Engineer: The surface this nanobody covers, on a bacterial KTSC domain-containing protein, is mostly two loops and the side of a helix.

The target sequence is MARQPVHSHALAAIGYSKRLHALEVEFISGAIYRYSNVPPQVYRDFLSAASKAQFYDANVRGHFPSVHVKPPRT

The starting nanobody is QLQLVESGGGLVQAGGSMRLSCAASGSADIGWQGWHRQAPGKQRELVAAISGQYTLYDDSVKGRFTISRDNTKNTVYLQMNSLKVEDTAVYYCARIDRATPENFYWGQGTQVTVSS

In silico complex, binder last:
């Protein structure tokens, strides 16, 4: 899934598949989470949010079924 | 521990309506809530979901089904209108708990049968 970079202190990139209704979130740490059953409007609102980190925490984290695709770098 | 109980299923004529309910028990910060269905010999598939202000519907039910919730009763509903024979399935509600979002909770299911 292609991800586009975003301007944020915590998030590096986000991507969405309309076919799968899947959202991927890549963190500055290198961690990647995939969320399933995500409406397209969530992605559109995410991209337009003034604070990507606040949007993620309020509307994405814990709001959709998720899998941890890649752990953070250490 | 989150427990889910579906109700409202049964037999209905094609073109009719039915409302399913899914009541949750237990103390939980509920994030995503959804309805899935499974027809005989087919895979379980998502029908409708709600999380915060956002909803998602399968294309086959758009305009006919409406998901809603009543947070005071910790209950999610599926209003099904203009029912078709192909809507016949066991309907399961599902939820995630925001505190432990890796855990996906399923109800026991309720049969919906649409006769022609």
């Amino acid at each position: 899934m292609a991800r586009q970079p975003v301007h944020s202190h915590a998030l590096a990139a986000i991507g969405y598949s309309k076919r799968l209704h899947a959202l991927e979130v890549e963190f500055i740490s290198g961690a990647i989470y995939r969320y399933s059953n995500v409406p397209p409007q969530v992605y559109r609102d995410f991209l337009s949010a003034a604070s990507k980190a606040q949007f993620y925490d309020a509307n994405v984290r814990g709001h959709f079924p998720s899998v941890h695709v890649k752990p953070p770098r250490t | 521990q989150l427990q889910l109980v579906e109700s409202g299923g049964g037999l209905v004529q094609a073109g009719g309506s039915m409302r399913l309910s899914c009541a949750a028990s237990g103390s939980a910060d509920i994030g995503w809530q959804g309805w899935h269905r499974q027809a005989p010999g087919k895979q379980r598939e998502l029908v409708a979901a709600i999380s915060g202000q956002y909803t998602l519907y399968d294309d086959s039910v758009k305009g006919r089904f409406t998901i809603s919730r009543d947070n005071t009763k910790n209950t999610v509903y599926l209003q099904m209108n203009s029912l078709k024979v192909e809507d016949t399935a066991v309907y399961y509600c599902a939820r995630i708990d925001r505190a432990t979002p890796e855990n996906f909770y399923w109800g026991q299911g309720t049969q919906v049968t649409v006769s022609s």

Analyst: Every structure and binding effect here is computed, not measured. Numbering is sequential along each chain. The residues we change are the binder's, and those they contact are the target's.

Engineer: Step one puts tryptophan in place of Tyr54 and tyrosine in place of Leu56, both in CDR2. Tyr54 lies against the target's Gln41 and Val42 and hydrogen-bonds to Asp45, while Leu56 covers His21, Asn37 and Pro39. How does this variant bind?

Analyst: Far more weakly than the start, by prediction. No reliable pose emerges, perhaps because the bulkier rings don't fit.

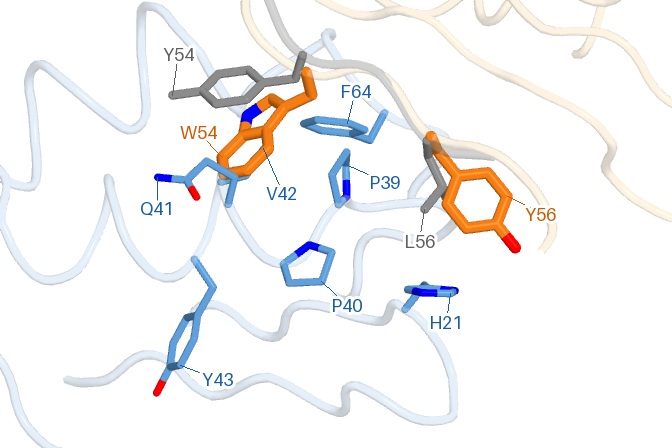
Tryptophan in place of Tyr54 and tyrosine in place of Leu56, overlaid on the earlier pose near target Pro39 and Val42, with old side chains gray, new ones orange and target residues blue. Dashes in these pictures mark polar contacts in a single prediction; the discussion ignores those that don't recur across predictions.

Engineer: Take lysine in place of Gln53, which grazes Asp45, and arginine in place of CDR3's Glu102, which has no steady contact. Is binding up, down or flat?

Analyst: Predicted up, making this the current lead. Lys53 only brushes Asp45, as Arg102 does Ser66, and the binder's Ser51 and Arg98 each lose a hydrogen bond. Contacts don't explain the gain, though added positive charge may help.

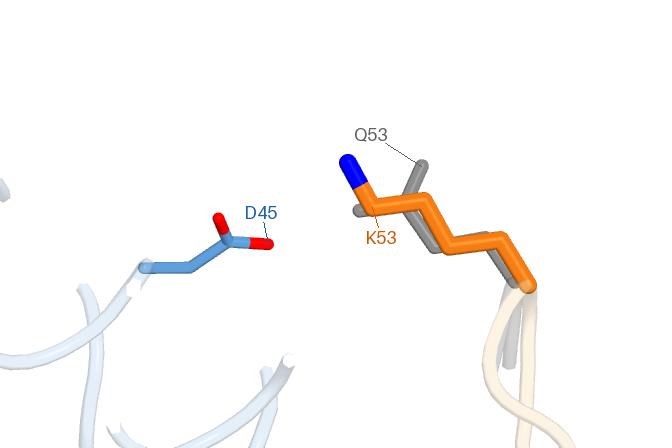
Lysine in place of Gln53, beside target Asp45.

Engineer: Keeping both, we add lysine in place of Tyr54, on the helix, and methionine in place of CDR3's Arg98, which touches Gly62 and hydrogen-bonds to His63. What's that likely to do to binding?

Analyst: Diminish it greatly, the prediction says, leaving no dependable pose. Losing the ring's packing, the arginine's polar tip, or both could be responsible.

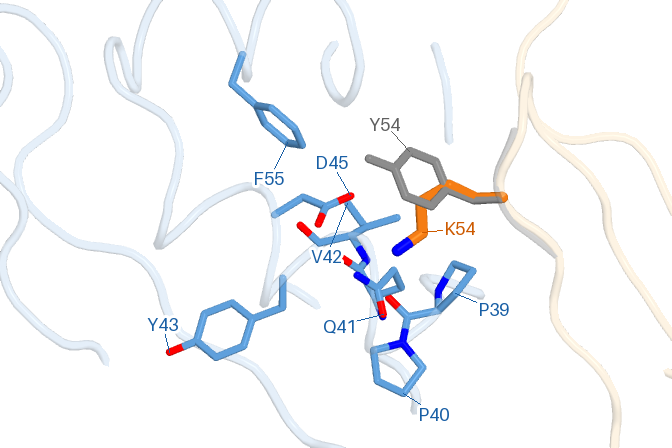
Lysine in place of Tyr54, overlaid on the earlier pose near target Val42 and Asp45.

Engineer: Ser51 in CDR2 hydrogen-bonds to the target's His63 backbone and touches Phe64, while Arg102 skims Ser66. Where does a variant stand with asparagine in place of Ser51 and serine in place of Arg102?

Analyst: Far behind the current lead in predicted binding, without a convincing pose. Asparagine may fit poorly, but a positive charge also disappears.

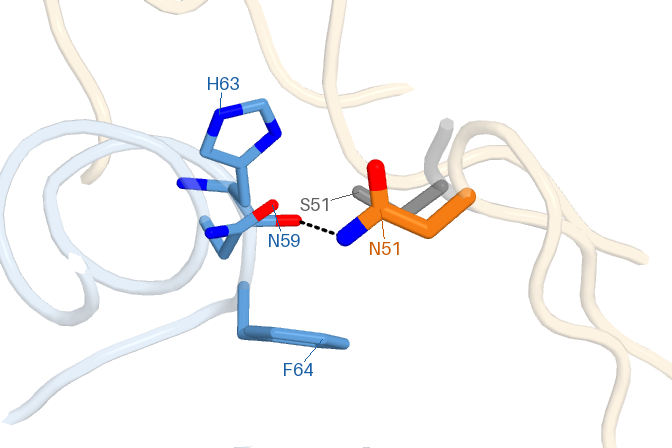
Asparagine in place of Ser51, near target His63 and Phe64.

Engineer: Consider asparagine in place of Arg98 and phenylalanine in place of Pro101. Both originals touch Gly62, and the arginine also meets His63. Is that affinity-enhancing or reducing?

Analyst: Expected to be strongly reducing. Phe101 keeps Gly62 and its backbone hydrogen-bonds to Ser66, but Asn98 makes no lasting contact, probably because it is too short.

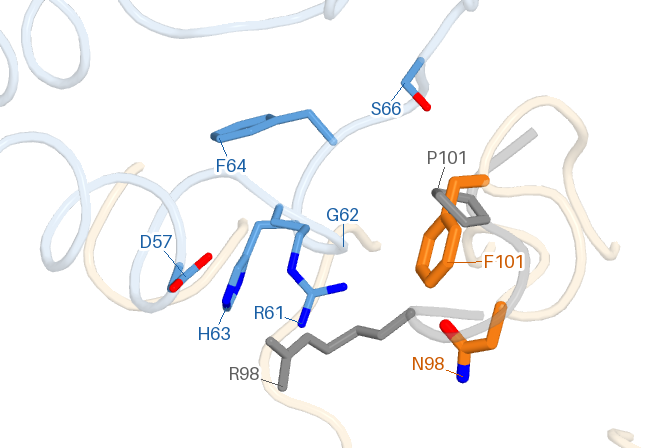
Asparagine in place of Arg98 and phenylalanine in place of Pro101, near target Gly62, His63 and Ser66.

Engineer: Lys53 brushes Asp45, and Tyr54 hydrogen-bonds to it. Do arginine in place of Lys53 and phenylalanine in place of Tyr54 make a weaker or stronger partner?

Analyst: Weaker, as modelled. Arg53 forms a salt bridge with Asp45, while Phe54 meets Gln41, Val42 and Asn59 but loses Asp45. The bridge may not make up for the missing hydroxyl.

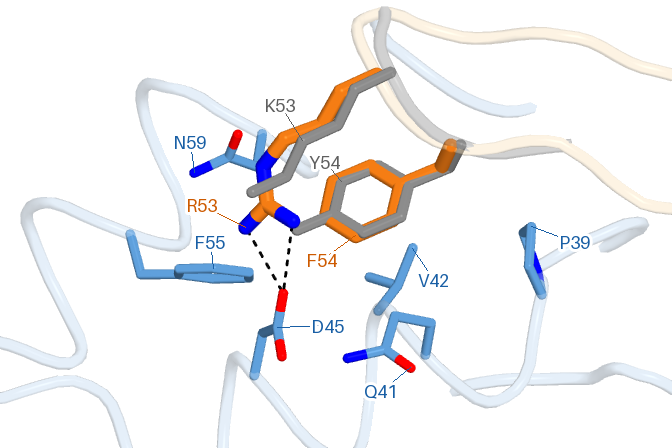
Arginine in place of Lys53 and phenylalanine in place of Tyr54, near target Val42, Asp45 and Asn59.

Engineer: Next comes serine in place of CDR1's Gly31, which grazes Gly62 and His63, and tyrosine in place of CDR3's Phe104, which rests on Pro65. How does binding compare?

Analyst: It is predicted to be about the same, so neither change is kept. Ser31 hydrogen-bonds to the Gly62 backbone and Tyr104 to Asn37, but binder Trp32 loses its backbone bond to target His63, possibly cancelling those gains.

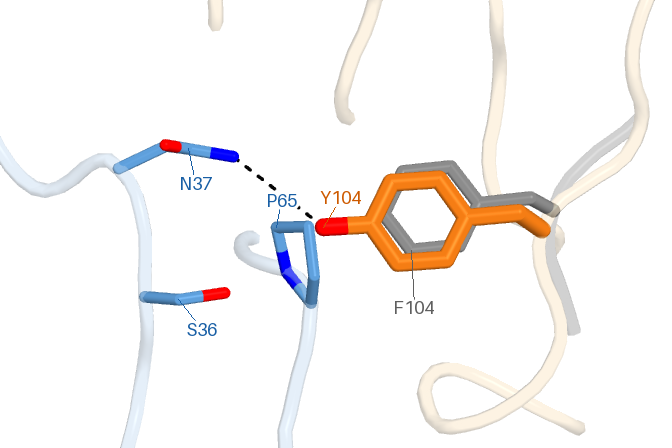
Tyrosine in place of Phe104, near target Asn37 and Pro65.

Engineer: Now tryptophan in place of that same Gly31, with valine in place of CDR3's Ile96, which sits against Phe64 and Pro65. Up, down or flat?

Analyst: Down, by prediction. Trp31 reaches His63, but Val96 loses Phe64, and Trp32's backbone bond goes again. Valine, one carbon smaller, may underfill this hydrophobic patch.

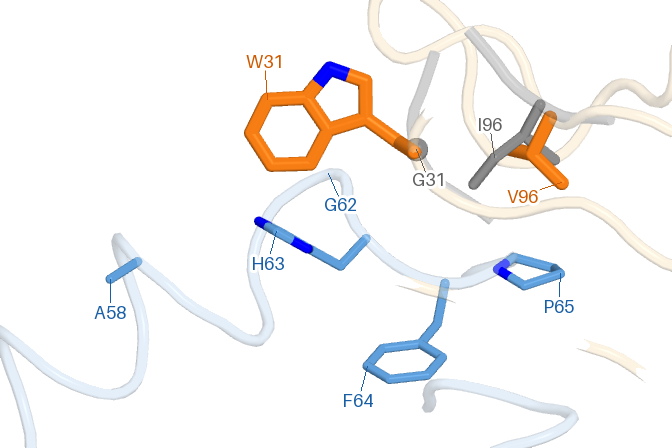
Tryptophan in place of Gly31 and valine in place of Ile96, near target His63, Phe64 and Pro65.

Engineer: Ser51 and Arg98 both hydrogen-bond to the target's His63. What are histidine in place of Ser51 and tyrosine in place of Arg98 likely to do?

Analyst: Sharply diminish predicted binding. The pose becomes uncertain, so crowding by the new rings is only a guess.

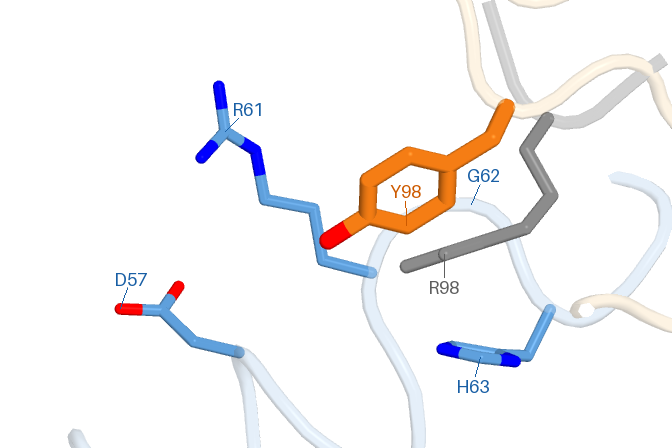
Tyrosine in place of Arg98, near target Gly62 and His63.

Engineer: Pro101 leans on Gly62, and Phe104 on Pro65. Where do leucine in place of Pro101 and glutamate in place of Phe104 leave us?

Analyst: Behind the current lead, as computed. Leu101 only skims Arg61 and Gly62, and Glu104 hardly reaches Pro65. A carboxylate probably suits proline's nonpolar ring less than an aromatic face does.

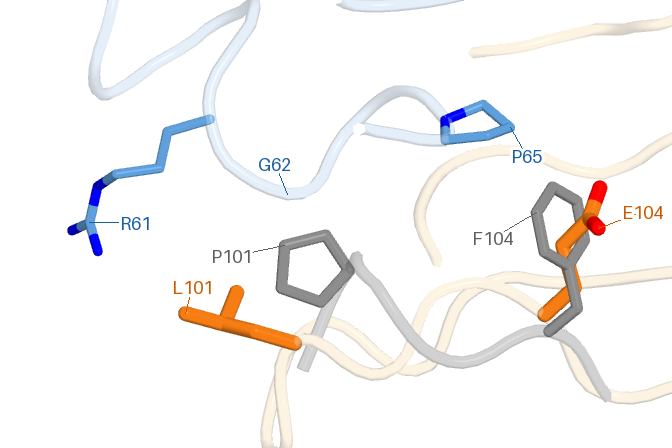
Leucine in place of Pro101 and glutamate in place of Phe104, near target Gly62 and Pro65, with the old binder overlaid on the new pose.

Engineer: Suppose we put serine in place of both Ile96 and Arg98, which together cover the target loop from Gly62 to Pro65. Enhancing or reducing?

Analyst: Expected to reduce affinity greatly. Ser96 has no stable contact, Ser98 just grazes Gly62, and Trp32's backbone bond is lost. Serines seem too small to hold this loop.

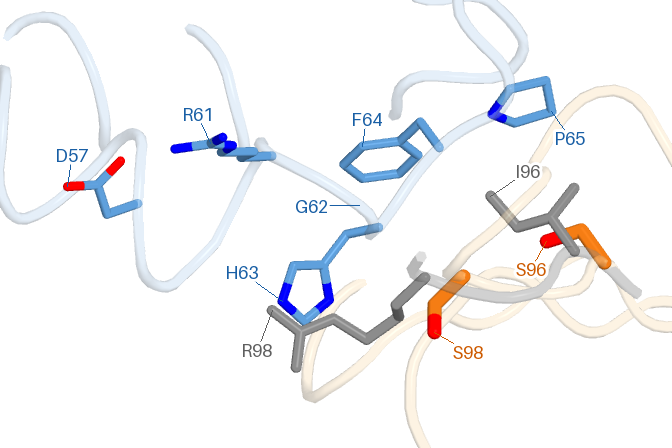
Serine in place of both Ile96 and Arg98, near target Gly62 through Pro65.

Engineer: Trp32 in CDR1 touches Asn37, Phe64 and Pro65, while Ser51 meets His63 and Phe64. With histidine in place of Trp32 and isoleucine in place of Ser51, is the partner weaker or stronger?

Analyst: Apparently neither in the predictions, so the current lead stays. His32 keeps the backbone bond but loses Pro65. Ile51 contacts Pro39, His63 and Phe64, and binder Tyr54 gains Pro39. New packing may offset the losses, including serine's hydrogen bond.

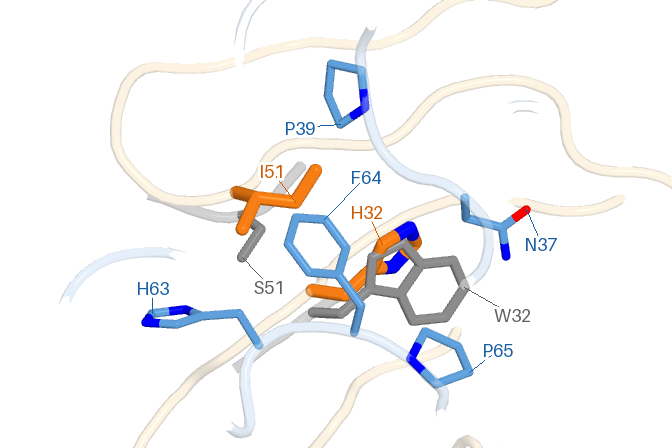
Histidine in place of Trp32 and isoleucine in place of Ser51, near target Pro39, His63 and Phe64.

Engineer: Try tyrosine in place of CDR2's Thr55, which brushes Pro39, and valine in place of Ile96, over Phe64 and Pro65. Which way does binding go?

Analyst: Predicted down. Tyr55 still only brushes Pro39, and Val96 again loses Phe64, although binder Ser51 gains a hydrogen bond to His63. The repeat points toward valine without isolating it.

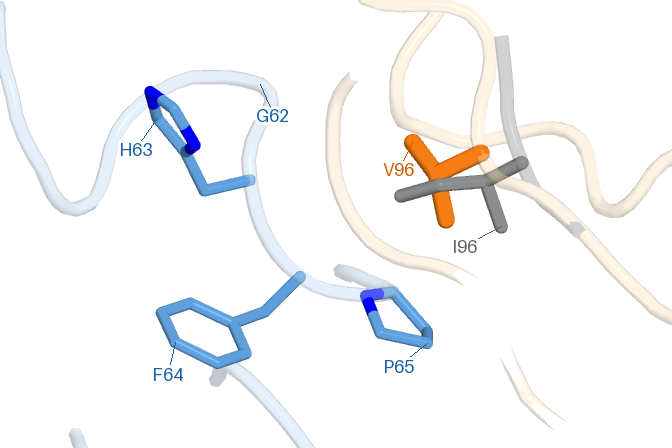
Valine in place of Ile96, near target Phe64 and Pro65.

Engineer: What should we expect from threonine in place of Ser51, beside His63 and Phe64, and leucine in place of Pro101, against Gly62?

Analyst: Diminished binding, as modelled. Thr51 hydrogen-bonds to His63 and Leu101 keeps Gly62, but binder Ile96 loses Phe64. Removing proline's rigidity might loosen CDR3.

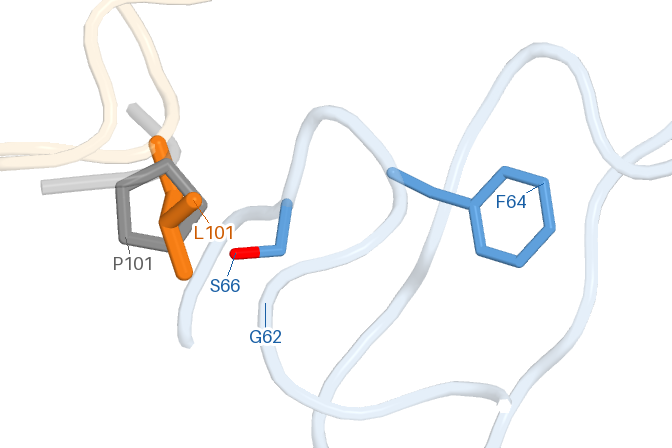
Leucine in place of Pro101, near target Gly62 and Ser66.

Engineer: Tyr54 covers the target helix, and Leu56 meets His21, Asn37 and Pro39. Where do valine in place of Tyr54 and glycine in place of Leu56 rank?

Analyst: Far behind the current lead in predicted binding, with no trustworthy pose. Shrinking both probably strips away much of CDR2's packing surface.

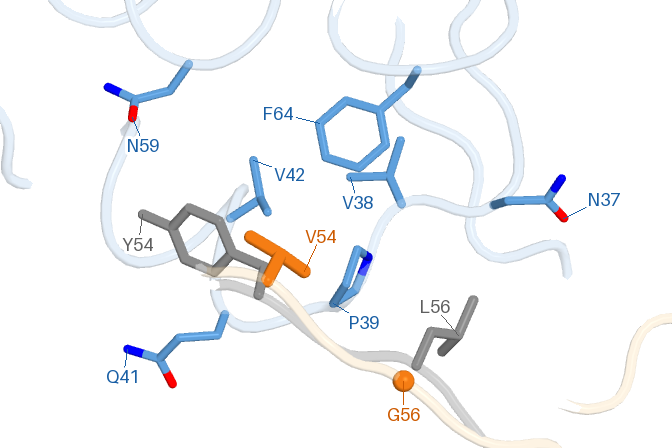
Valine in place of Tyr54 and glycine in place of Leu56, overlaid on the earlier pose near target Asn37, Pro39 and Val42.

Engineer: Take threonine in place of Ile96, on Phe64 and Pro65, and tyrosine in place of Arg98, on Gly62 and His63. Is that enhancing or reducing?

Analyst: Expected to be reducing. Thr96 retains only Pro65 and Tyr98 only Gly62, while Trp32's backbone bond disappears. A smaller, more polar residue at 96 probably suits Phe64 poorly.

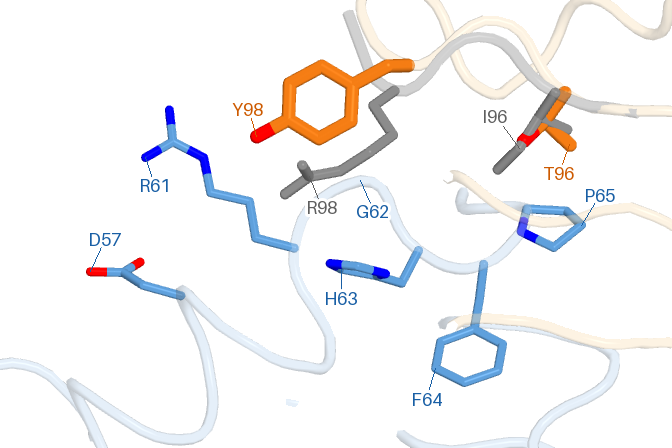
Threonine in place of Ile96 and tyrosine in place of Arg98, near target Gly62 through Pro65.

Engineer: Trp32 and Ile96 share the target's Phe64 and Pro65, and Trp32 also meets Asn37. Does a step with isoleucine in place of Trp32 and leucine in place of Ile96 give a weaker or stronger partner?

Analyst: Stronger, the prediction suggests, so it becomes the current lead. Both retain those contacts and add packing against His63, and Ile32 keeps the backbone bond. Elsewhere in the binder, Tyr54 gains Pro39, Leu46 loses Asn37, and Ser51 loses its bond to the His63 backbone. The aliphatic pair may fit the loop more closely, though neither earns the credit alone.

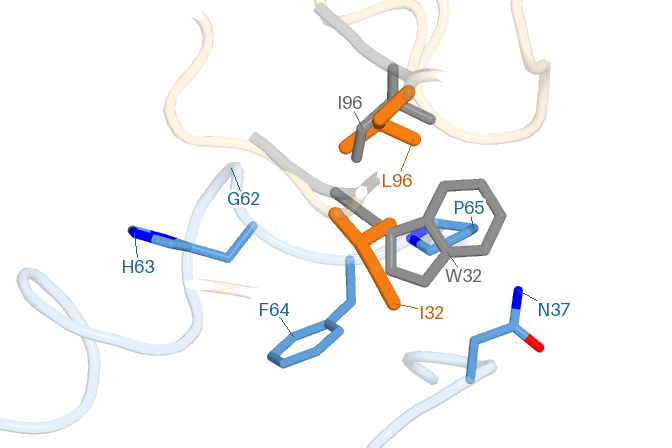
Isoleucine in place of Trp32 and leucine in place of Ile96, near target Asn37, His63, Phe64 and Pro65.

Engineer: Which design is best overall?

Analyst: That one, carrying Ile32, Lys53, Leu96 and Arg102. Its predicted binding is far better than the start's, with moderate confidence in the interface.

Its sequence is QLQLVESGGGLVQAGGSMRLSCAASGSADIGIQGWHRQAPGKQRELVAAISGKYTLYDDSVKGRFTISRDNTKNTVYLQMNSLKVEDTAVYYCARLDRATPRNFYWGQGTQVTVSS

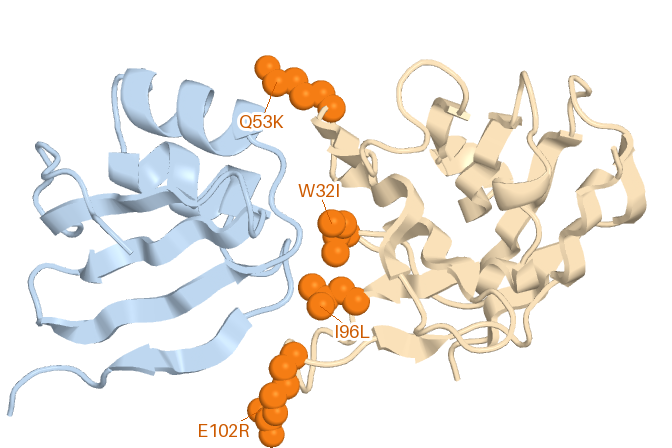
The whole final complex, with the target pale blue, the binder pale orange and side chains differing from the start as orange spheres.

Engineer: What does this target want from a binder?

Analyst: The predictions favor hydrophobic cover for its His63 to Pro65 stretch, from binder Ile32, Leu96 and an aromatic residue at 104, plus a backbone hydrogen bond from position 32. Around the target's Pro39 and helix, they favor Leu56 and Tyr54, whose hydroxyl meets Asp45. Lys53 forms a salt bridge to that aspartate in the final model.

Changes come in pairs, so individual preferences remain inferences. The predictions favor keeping the binder's Arg102, Pro101 and Arg98, although Arg98 is not among the final contacts. They disfavor small or polar residues at 96, an acid at 104, asparagine or histidine at 51, and replacing Tyr54 or Leu56.